# Side-chain substitutions in a minibinder designed against CheW

The starting design was a 63-residue minibinder with three helices, the first two of which lay against strands and loops of the bacterial chemotaxis protein CheW.

CheW sequence: MSKYTVFTIAGEEFGIELGRVVEVMRPQKATPLPKVPYFVDGVINLRGTIIPVMDLRKRLNVKPSSRKERIIVTKMHGEKMGILVDSVTEIIDIDDSQIAPSPSIFKGLKPEYMSGIGKVKKRLIVILSLDNLLTSEEMIMLDERKEELSPEDLS

Starting binder sequence: SQQEPDDLRIGRRLAFIFKYYPDLEYIRGIIRHFFPGKEEQERLFRRFLIEKEKREREEAANQ

Co-folded model of the target and the binder:
């Protein structure tokens, strides 16, 4: 039995393991960064820590669809990363037997945003693979750009 | 009844999943994993096909 934070993108439900969630916050205007992937809005200053923010709607090529947007601050590759979503709805328990794994490695599928499908009652919730949302190159790029800034520069 | 709204919800979810994993046997695998009755499995797969085709037509119309 594991806990998941449930969020939505364009009316579709996704889950993130609760142990990967640092906090959920209201949207903050990100400071743009040059030469980063188009789905990265930039960085925010979270109590003295510079956090990059990815717009997951842009990553999935869908339009924003909510007035209750949230940033989910997550642990990704040993760092904090904000993920902007349409809404955050609940925390749920999913029995490990109620998770169907992704077919990724045996089918040669690329790239892997989803690590599995969880079922709760009649709901199928797509479990997000946080560490696969960025390529190694994209992660290196963000680490370099982030290290060039200080929180004082973003005040 | 509650069955039809649930079938629609599940079918739409499977159509969304198929967009990223276009593998019919994976969709069948999800259905078999979560829904043990064969009649229910067939009903859900048919709903999935309907919702997949709706999504594909909508995407084509927006291009």
């Amino acid at each position: 039995m594991s806990k998941y934070t449930v969020f939505t993108i364009a009316g579709e439900e996704f889950g993130i393991e609760l142990g990967r969630v640092v906090e959920v916050m209201r949207p903050q205007k990100a400071t743009p960064l040059p030469k980063v992937p188009y789905f990265v809005d930039g960085v925010i200053n979270l109590r003295g820590t510079i956090i990059p923010v990815m717009d997951l709607r842009k990553r999935l090529n869908v339009k924003p669809s909510s007035r209750k947007e949230r940033i989910i601050v997550t642990k990704m590759h040993g760092e904090k990363m904000g993920i902007l979503v349409d809404s955050v709805t609940e925390i749920i328990d999913i029995d490990d037997s109620q998770i169907a794994p992704s077919p990724s490695i045996f089918k040669g599928l690329k790239p892997e945003y989803m690590s599995g499908i969880g079922k709760v009652k009649k709901r199928l919730i797509v479990i997000l693979s946080l560490d696969n949302l960025l390529t190694s190159e994209e992660m290196i790029m963000l680490d370099e750009r982030k290290e060039e800034l200080s929180p004082e520069d973003l005040s | 009844s509650q069955q039809e709204p649930d079938d629609l919800r599940i079918g739409r979810r499977l159509a969304f999943i198929f967009k990223y994993y276009p593998d019919l046997e994976y969709i069948r695998g999800i259905i078999r994993h979560f829904f043990p009755g064969k009649e229910e499995q067939e009903r859900l797969f048919r709903r999935f096909l309907i919702e997949k085709e709706k999504r594909e037509r909508e995407e084509a119309a927006n291009q």

All structures and binding outcomes described here were computed, not measured.

On the binder's first helix, Leu14, Phe16, Ile17 and Tyr20 covered a hydrophobic surface that included CheW Phe14, Leu60, Ile117, Leu124 and Val126. On the second, Phe34 sat among CheW Gln98, Ile99, Ala100, Ile117, Lys119 and Leu124. Salt bridges joined binder Arg13 and Arg55 to CheW Glu12, and binder Glu40 to CheW Lys122. Each variant was made from the current lead, initially this design, and compared with it. All substitutions were in the binder.

Variant 1. Changing phenylalanine 34 to isoleucine reduced predicted binding. At the end of helix 2, isoleucine still touched CheW Ala100, Ile117 and Lys119 but no longer reached Gln98, Ile99 or Leu124, although binder Ile30 gained contact with CheW Ala100. A side chain that branches next to the backbone may have fitted this site poorly despite being hydrophobic.

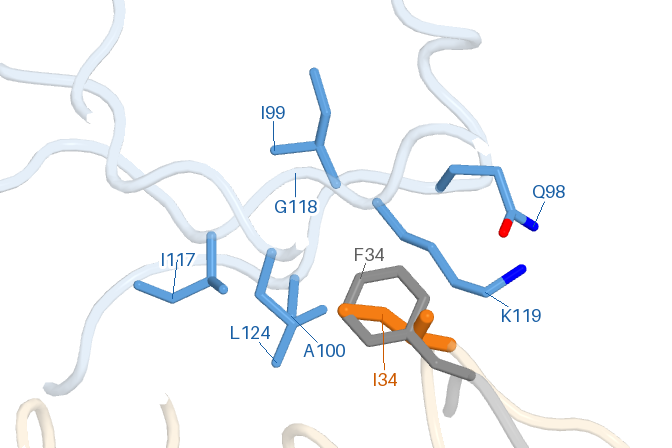
Phenylalanine 34 (gray) to isoleucine (orange), with CheW residues in blue, including Ala100, Ile117 and Lys119. Dashes in these pictures mark polar contacts in a single prediction; only those that persist from model to model count as bonds in the text.

Variant 2. Predicted binding was reduced by the substitution of phenylalanine 34 to glutamine. The variant could not be placed reliably on CheW, so its contacts were unknown. A polar amide was plausibly a poor replacement for a ring lying among largely nonpolar groups.

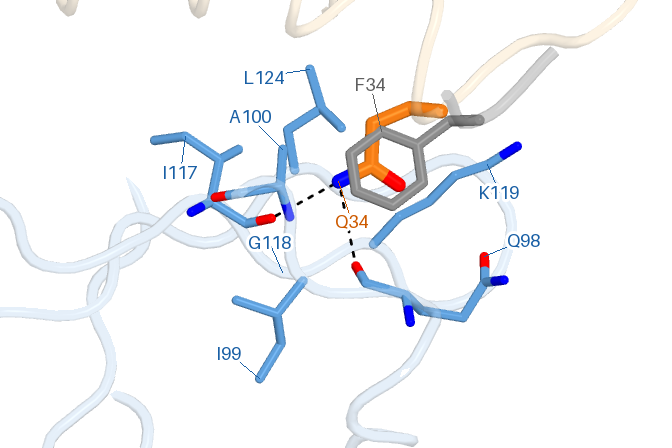
Phenylalanine 34 to glutamine, shown with CheW Gln98, Ile99, Ala100 and Ile117.

Variant 3. Tyrosine 21 to methionine left predicted binding essentially unchanged. From the loop after helix 1, tyrosine had rested against CheW Pro103, Leu109 and Met114, whereas methionine met only Met114. The ring's wider reach apparently added little. The substitution was not kept.

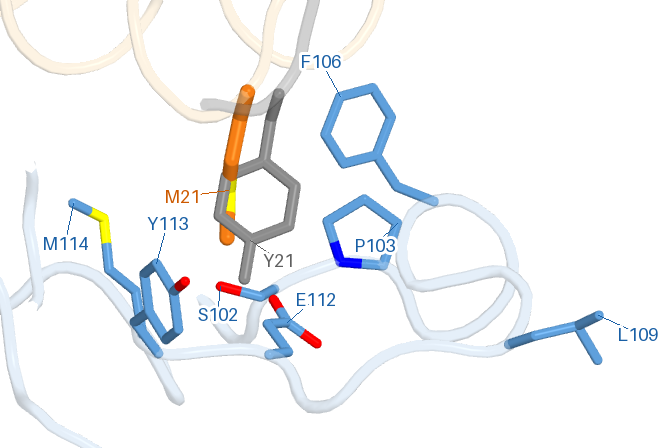
Tyrosine 21 to methionine, near CheW Pro103, Leu109 and Met114.

Variant 4. Together, histidine 33 to tyrosine and phenylalanine 34 to asparagine greatly reduced predicted binding. In helix 2, His33 had touched CheW Ala100 and hydrogen-bonded to the backbone of Ser97. No dependable bound arrangement emerged for the variant. Loss of hydrophobic packing at position 34 was a plausible cause, but the two effects could not be separated.

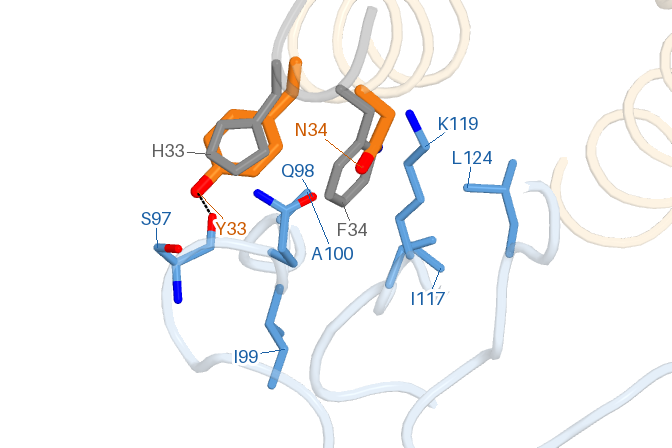
Histidine 33 to tyrosine and phenylalanine 34 to asparagine, with CheW Ser97, Ala100 and Lys119.

Variant 5. With arginine 55 changed to histidine, predicted binding stayed about the same. The shorter, mostly neutral side chain in helix 3 gave up the salt bridge to CheW Glu12 and found no lasting partner, while binder Tyr21 lost contact with CheW Leu109. That bridge therefore seemed dispensable, though the current lead retained arginine.

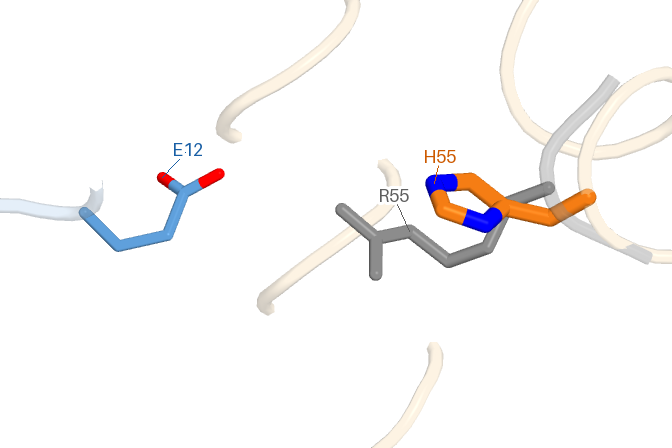
Arginine 55 to histidine, shown with CheW Glu12.

Variant 6. Aspartate 6 to glutamate, combined with phenylalanine 34 to asparagine, sharply reduced predicted binding. Asp6 in helix 1 had lain against CheW Lys122, but the new complex was too uncertain for contacts to be assigned. Asparagine 34, shared with variant 4, was the likelier cause, although neither variant tested it alone.

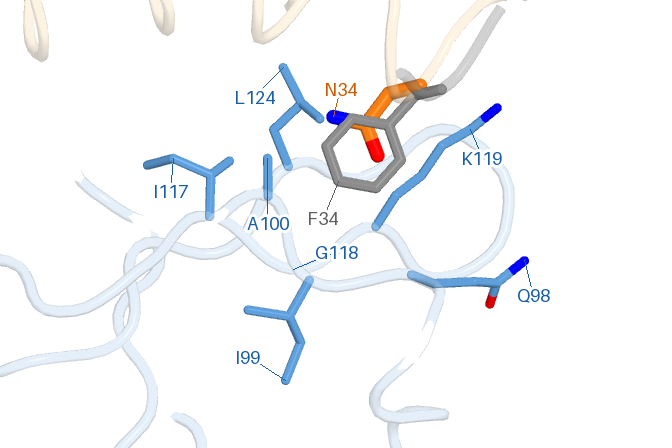
Phenylalanine 34 to asparagine, among CheW Ile99, Ala100, Ile117 and Lys119.

Variant 7. Changing phenylalanine 34 to leucine greatly improved predicted binding. Leucine kept the contacts with CheW Gln98, Ile99, Ala100 and Lys119, gave up Ile117 and Leu124, and formed a hydrogen bond to Lys119 through its own backbone. Binder Ile30 now touched CheW Ala100, and binder Phe35 reached CheW Leu124. Smaller than phenylalanine and branched farther out than isoleucine, leucine may have let the end of the helix settle more snugly. This variant became the current lead.

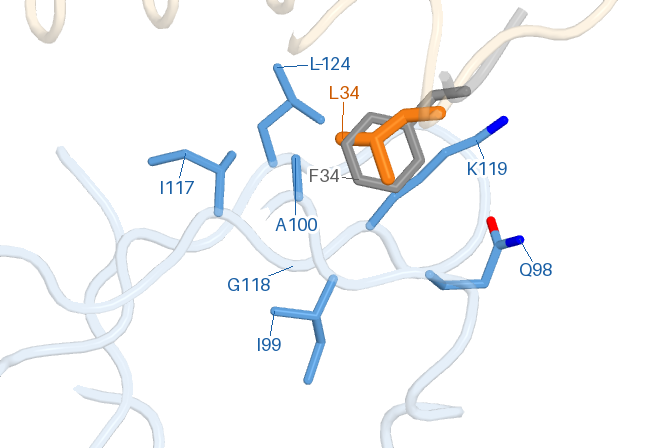
Phenylalanine 34 to leucine, with CheW Gln98, Ile99, Ala100 and Lys119.

Variant 8. Predicted binding was effectively unchanged by tyrosine 21 to asparagine together with leucine 24 to lysine. In the current lead, Tyr21 contacted CheW Glu112 and Met114 and hydrogen-bonded to the backbone of Tyr113 and Met114. Asparagine only grazed Glu112 and Met114, which again suggested that the ring mattered little. Position 24, in helix 2, had no persistent contact with CheW before or after. Neither substitution was retained.

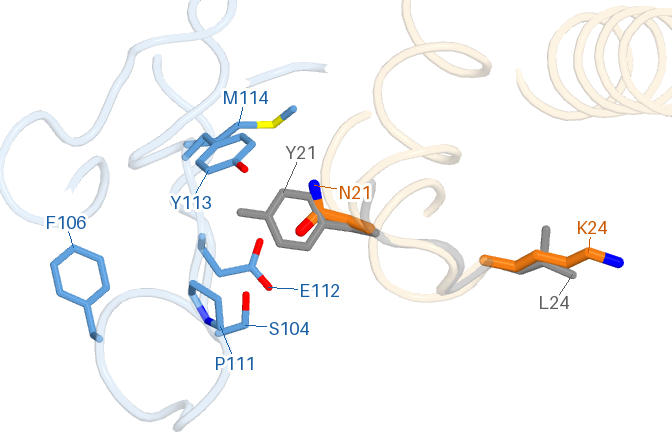
Tyrosine 21 to asparagine and leucine 24 to lysine, with CheW Glu112, Tyr113 and Met114.

Variant 9. Pairing tyrosine 21 to tryptophan with phenylalanine 35 to tyrosine reduced predicted binding. Tryptophan rested on CheW Met114 without the former hydrogen bonds. In the loop after helix 2, Tyr35 kept CheW Lys119 but lost Leu124. Binder Tyr20 and Leu34 parted from CheW Met114 and Ile99, respectively, and the salt bridge to CheW Lys122 passed from binder Glu40 to Asp6. Either enlarged side chain could have disturbed the fit.

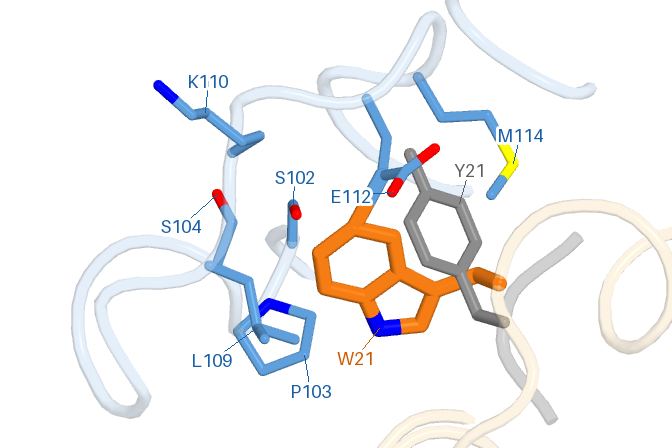
Tyrosine 21 to tryptophan, near CheW Pro103, Glu112 and Met114.

Variant 10. When aspartate 23 was changed to leucine and tyrosine 26 to asparagine, predicted binding was reduced. Loop residue Asp23 had only brushed CheW Phe106, and leucine made no stable contact. In helix 2, Asn26 kept CheW Pro103 but lost Ser102. Binder Tyr20 also lost its packing against CheW Leu60, and His33 its hydrogen bond to CheW Ser97. The pair may thus have loosened the interface beyond their own sites.

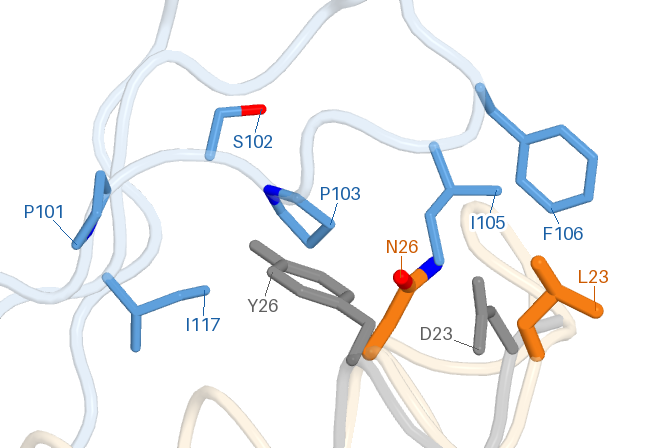
Aspartate 23 to leucine and tyrosine 26 to asparagine, with CheW Ser102, Pro103 and Phe106.

Variant 11. Arginine 13 to serine, together with tyrosine 21 to asparagine, improved predicted binding by a large margin. In helix 1, serine replaced the salt bridge to CheW Glu12 with a hydrogen bond and stayed against Leu124, while Asn21 only skimmed CheW Met114. Binder Arg9 gained a salt bridge to CheW Glu13, though it also approached the like-charged Arg123. Binder His33 exchanged its bond to CheW Ser97 for contact with Pro101, and binder Arg55 lost its bridge to CheW Glu12. Since asparagine 21 had accompanied no change in variant 8, the small serine may have allowed helix 1 to seat better, but it was not tested alone. Both substitutions were carried into the current lead.

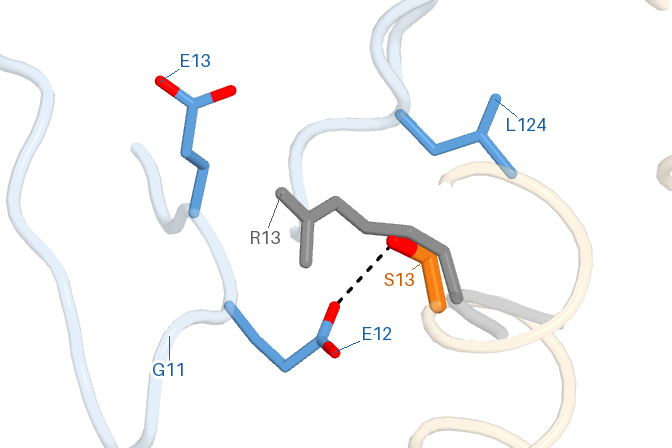
Arginine 13 to serine, beside CheW Glu12, Glu13 and Leu124.

Variant 12. Aspartate 23 to asparagine made no appreciable difference to predicted binding and was not adopted. This loop position went from resting on CheW Leu109 to a glancing contact with Phe106. Binder His33 regained its hydrogen bond to CheW Ser97, and binder Tyr20 lost contact with CheW Tyr113. The negative charge appeared unnecessary.

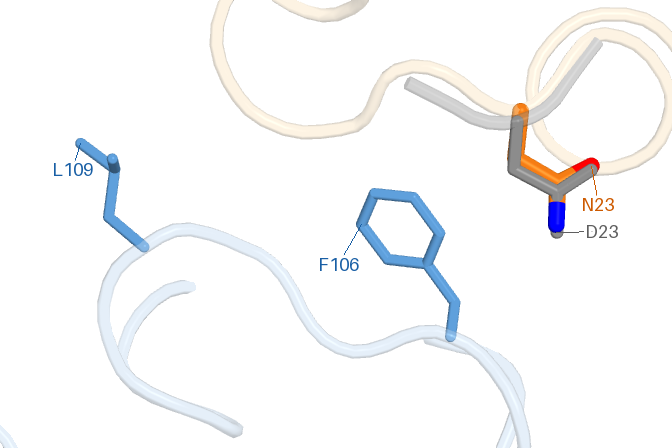
Aspartate 23 to asparagine, with CheW Phe106 and Leu109.

Variant 13. Predicted binding held about steady on changing isoleucine 10 to valine. Shorter by one carbon, this helix 1 side chain lost CheW Lys122 but still met Leu124, so the contact with the lysine probably contributed little. The current lead kept isoleucine.

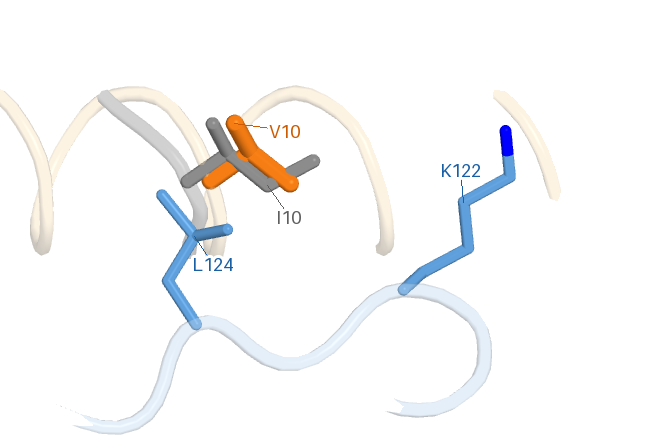
Isoleucine 10 to valine, beside CheW Lys122 and Leu124.

Variant 14. Leucine 34 to glutamine greatly reduced predicted binding. Glutamine hydrogen-bonded to the backbone of CheW Gln98 and Ile117 and preserved the interactions with Ala100 and Lys119, but no longer packed against Gln98 or Ile99. Binder Ile10, Ile30 and His33 lost CheW Leu124, Ala100 and Pro101, respectively. The added hydrogen bonds presumably could not repay the lost packing and the cost of stripping water from an amide.

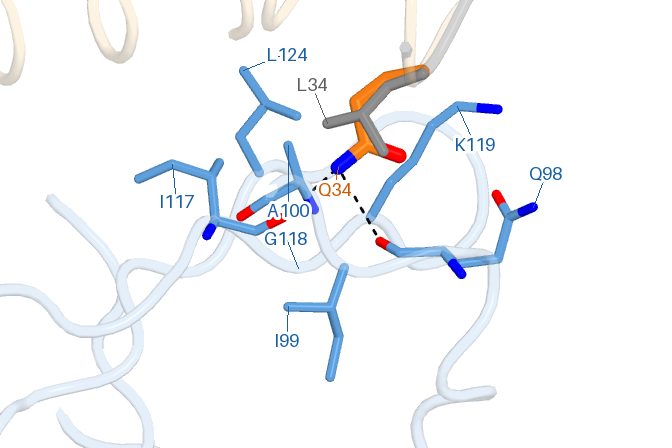
Leucine 34 to glutamine, among CheW Gln98, Ala100, Ile117 and Lys119.

Variant 15. After the substitution of histidine 33 to phenylalanine, predicted binding was much as before. Histidine had hydrogen-bonded to the backbone of CheW Ile99; phenylalanine instead lay against that residue and maintained contact with Ala100 and Pro101. Added packing may have offset the missing bond. Histidine remained in the current lead.

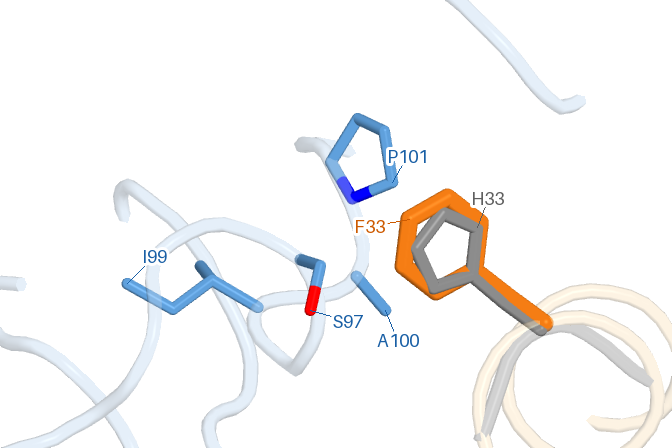
Histidine 33 to phenylalanine, with CheW Ile99, Ala100 and Pro101.

Variant 16. Arginine 9 to tyrosine and phenylalanine 35 to tyrosine, made together, strongly reduced predicted binding. Tyr9 formed a hydrogen bond in place of the salt bridge to CheW Glu13 and still touched Arg123. Tyr35 kept CheW Lys119 and Leu124, but binder Asp6 replaced Glu40 in the bridge to CheW Lys122, as in variant 9. The lost charge at position 9 or the added hydroxyl at 35 could have been responsible, though these modest contact changes did not fully explain so large an effect.

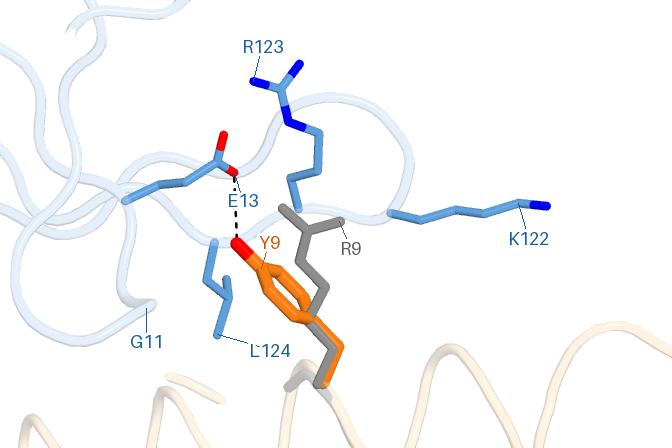
Arginine 9 to tyrosine, near CheW Glu13, Lys122 and Arg123.

Variant 17. Changing leucine 34 to asparagine left predicted binding greatly reduced. Asparagine hydrogen-bonded to the backbone of CheW Gln98 and held on to Lys119, but lost Ile99 and Ala100. Binder Ile30 also lost CheW Ala100, and the packing of binder His33 shifted from CheW Pro101 to Ile99. As with glutamine, polar bonding seemed unable to stand in for a well-fitted nonpolar side chain.

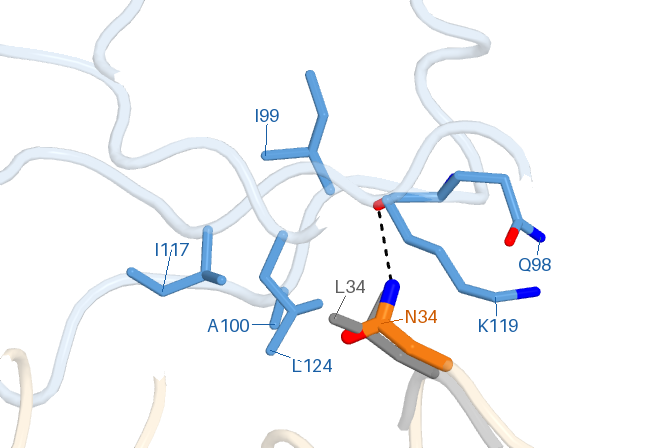
Leucine 34 to asparagine, with CheW Gln98, Ile99, Ala100 and Lys119.

Variant 18. Predicted binding was about the same with isoleucine 30 changed to serine. Isoleucine, in helix 2, had sat against CheW Ala100 and Ile117, which serine scarcely reached. Binder Tyr26 and Leu34 gained contact with CheW Ile117, perhaps compensating. Binder His33 traded contact with CheW Pro101 for a hydrogen bond to Ser97, and the charge of binder Arg9 no longer lay close to CheW Arg123. The substitution was not kept.

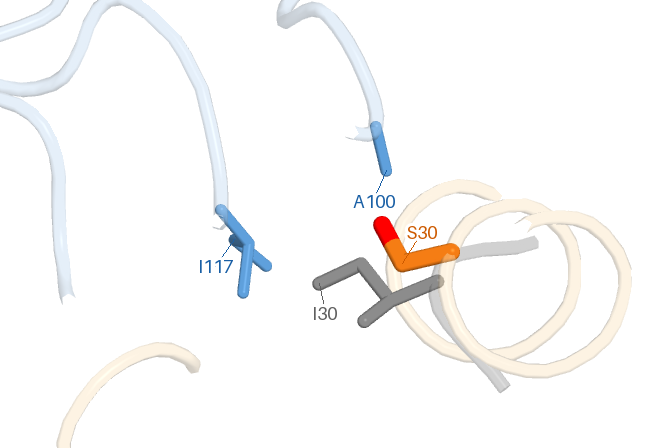
Isoleucine 30 to serine, beside CheW Ala100 and Ile117.

The best design overall was variant 11, whose predicted binding was greatly improved over the start. It carried arginine 13 to serine, tyrosine 21 to asparagine and phenylalanine 34 to leucine, and its interface was modelled with confidence.

Final binder sequence: SQQEPDDLRIGRSLAFIFKYNPDLEYIRGIIRHLFPGKEEQERLFRRFLIEKEKREREEAANQ

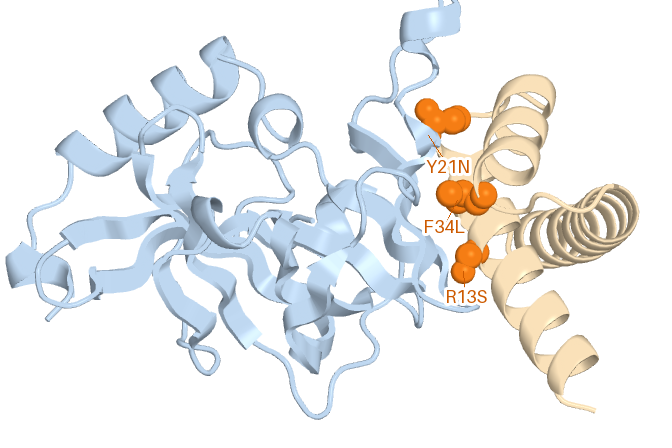
The final complex, with CheW in pale blue, the binder in pale orange and side chains that differ from the start as orange spheres.

The predictions favored, most clearly, leucine at binder position 34, set against CheW Gln98, Ile99, Ala100 and Lys119. Shape appeared to count alongside hydrophobicity, since phenylalanine fared much less well and isoleucine worse than phenylalanine. On helix 1, they favored a design with a small polar serine at 13 bonded to CheW Glu12 and a positive arginine at 9 paired with CheW Glu13, although both positions were varied only in combination with others. Binder Leu14, Phe16, Ile17 and Tyr20 supplied nonpolar packing in the final model but were never substituted.

Positions 10, 21, 23, 30, 33 and 55 each tolerated a single substitution with little predicted effect. Aromatic Tyr26 and Phe35 seemed worth preserving, with the caveat that asparagine at 26 and tyrosine at 35 appeared only in paired substitutions. Above all, the predictions disfavored glutamine or asparagine at position 34, even where the amide made new hydrogen bonds to CheW.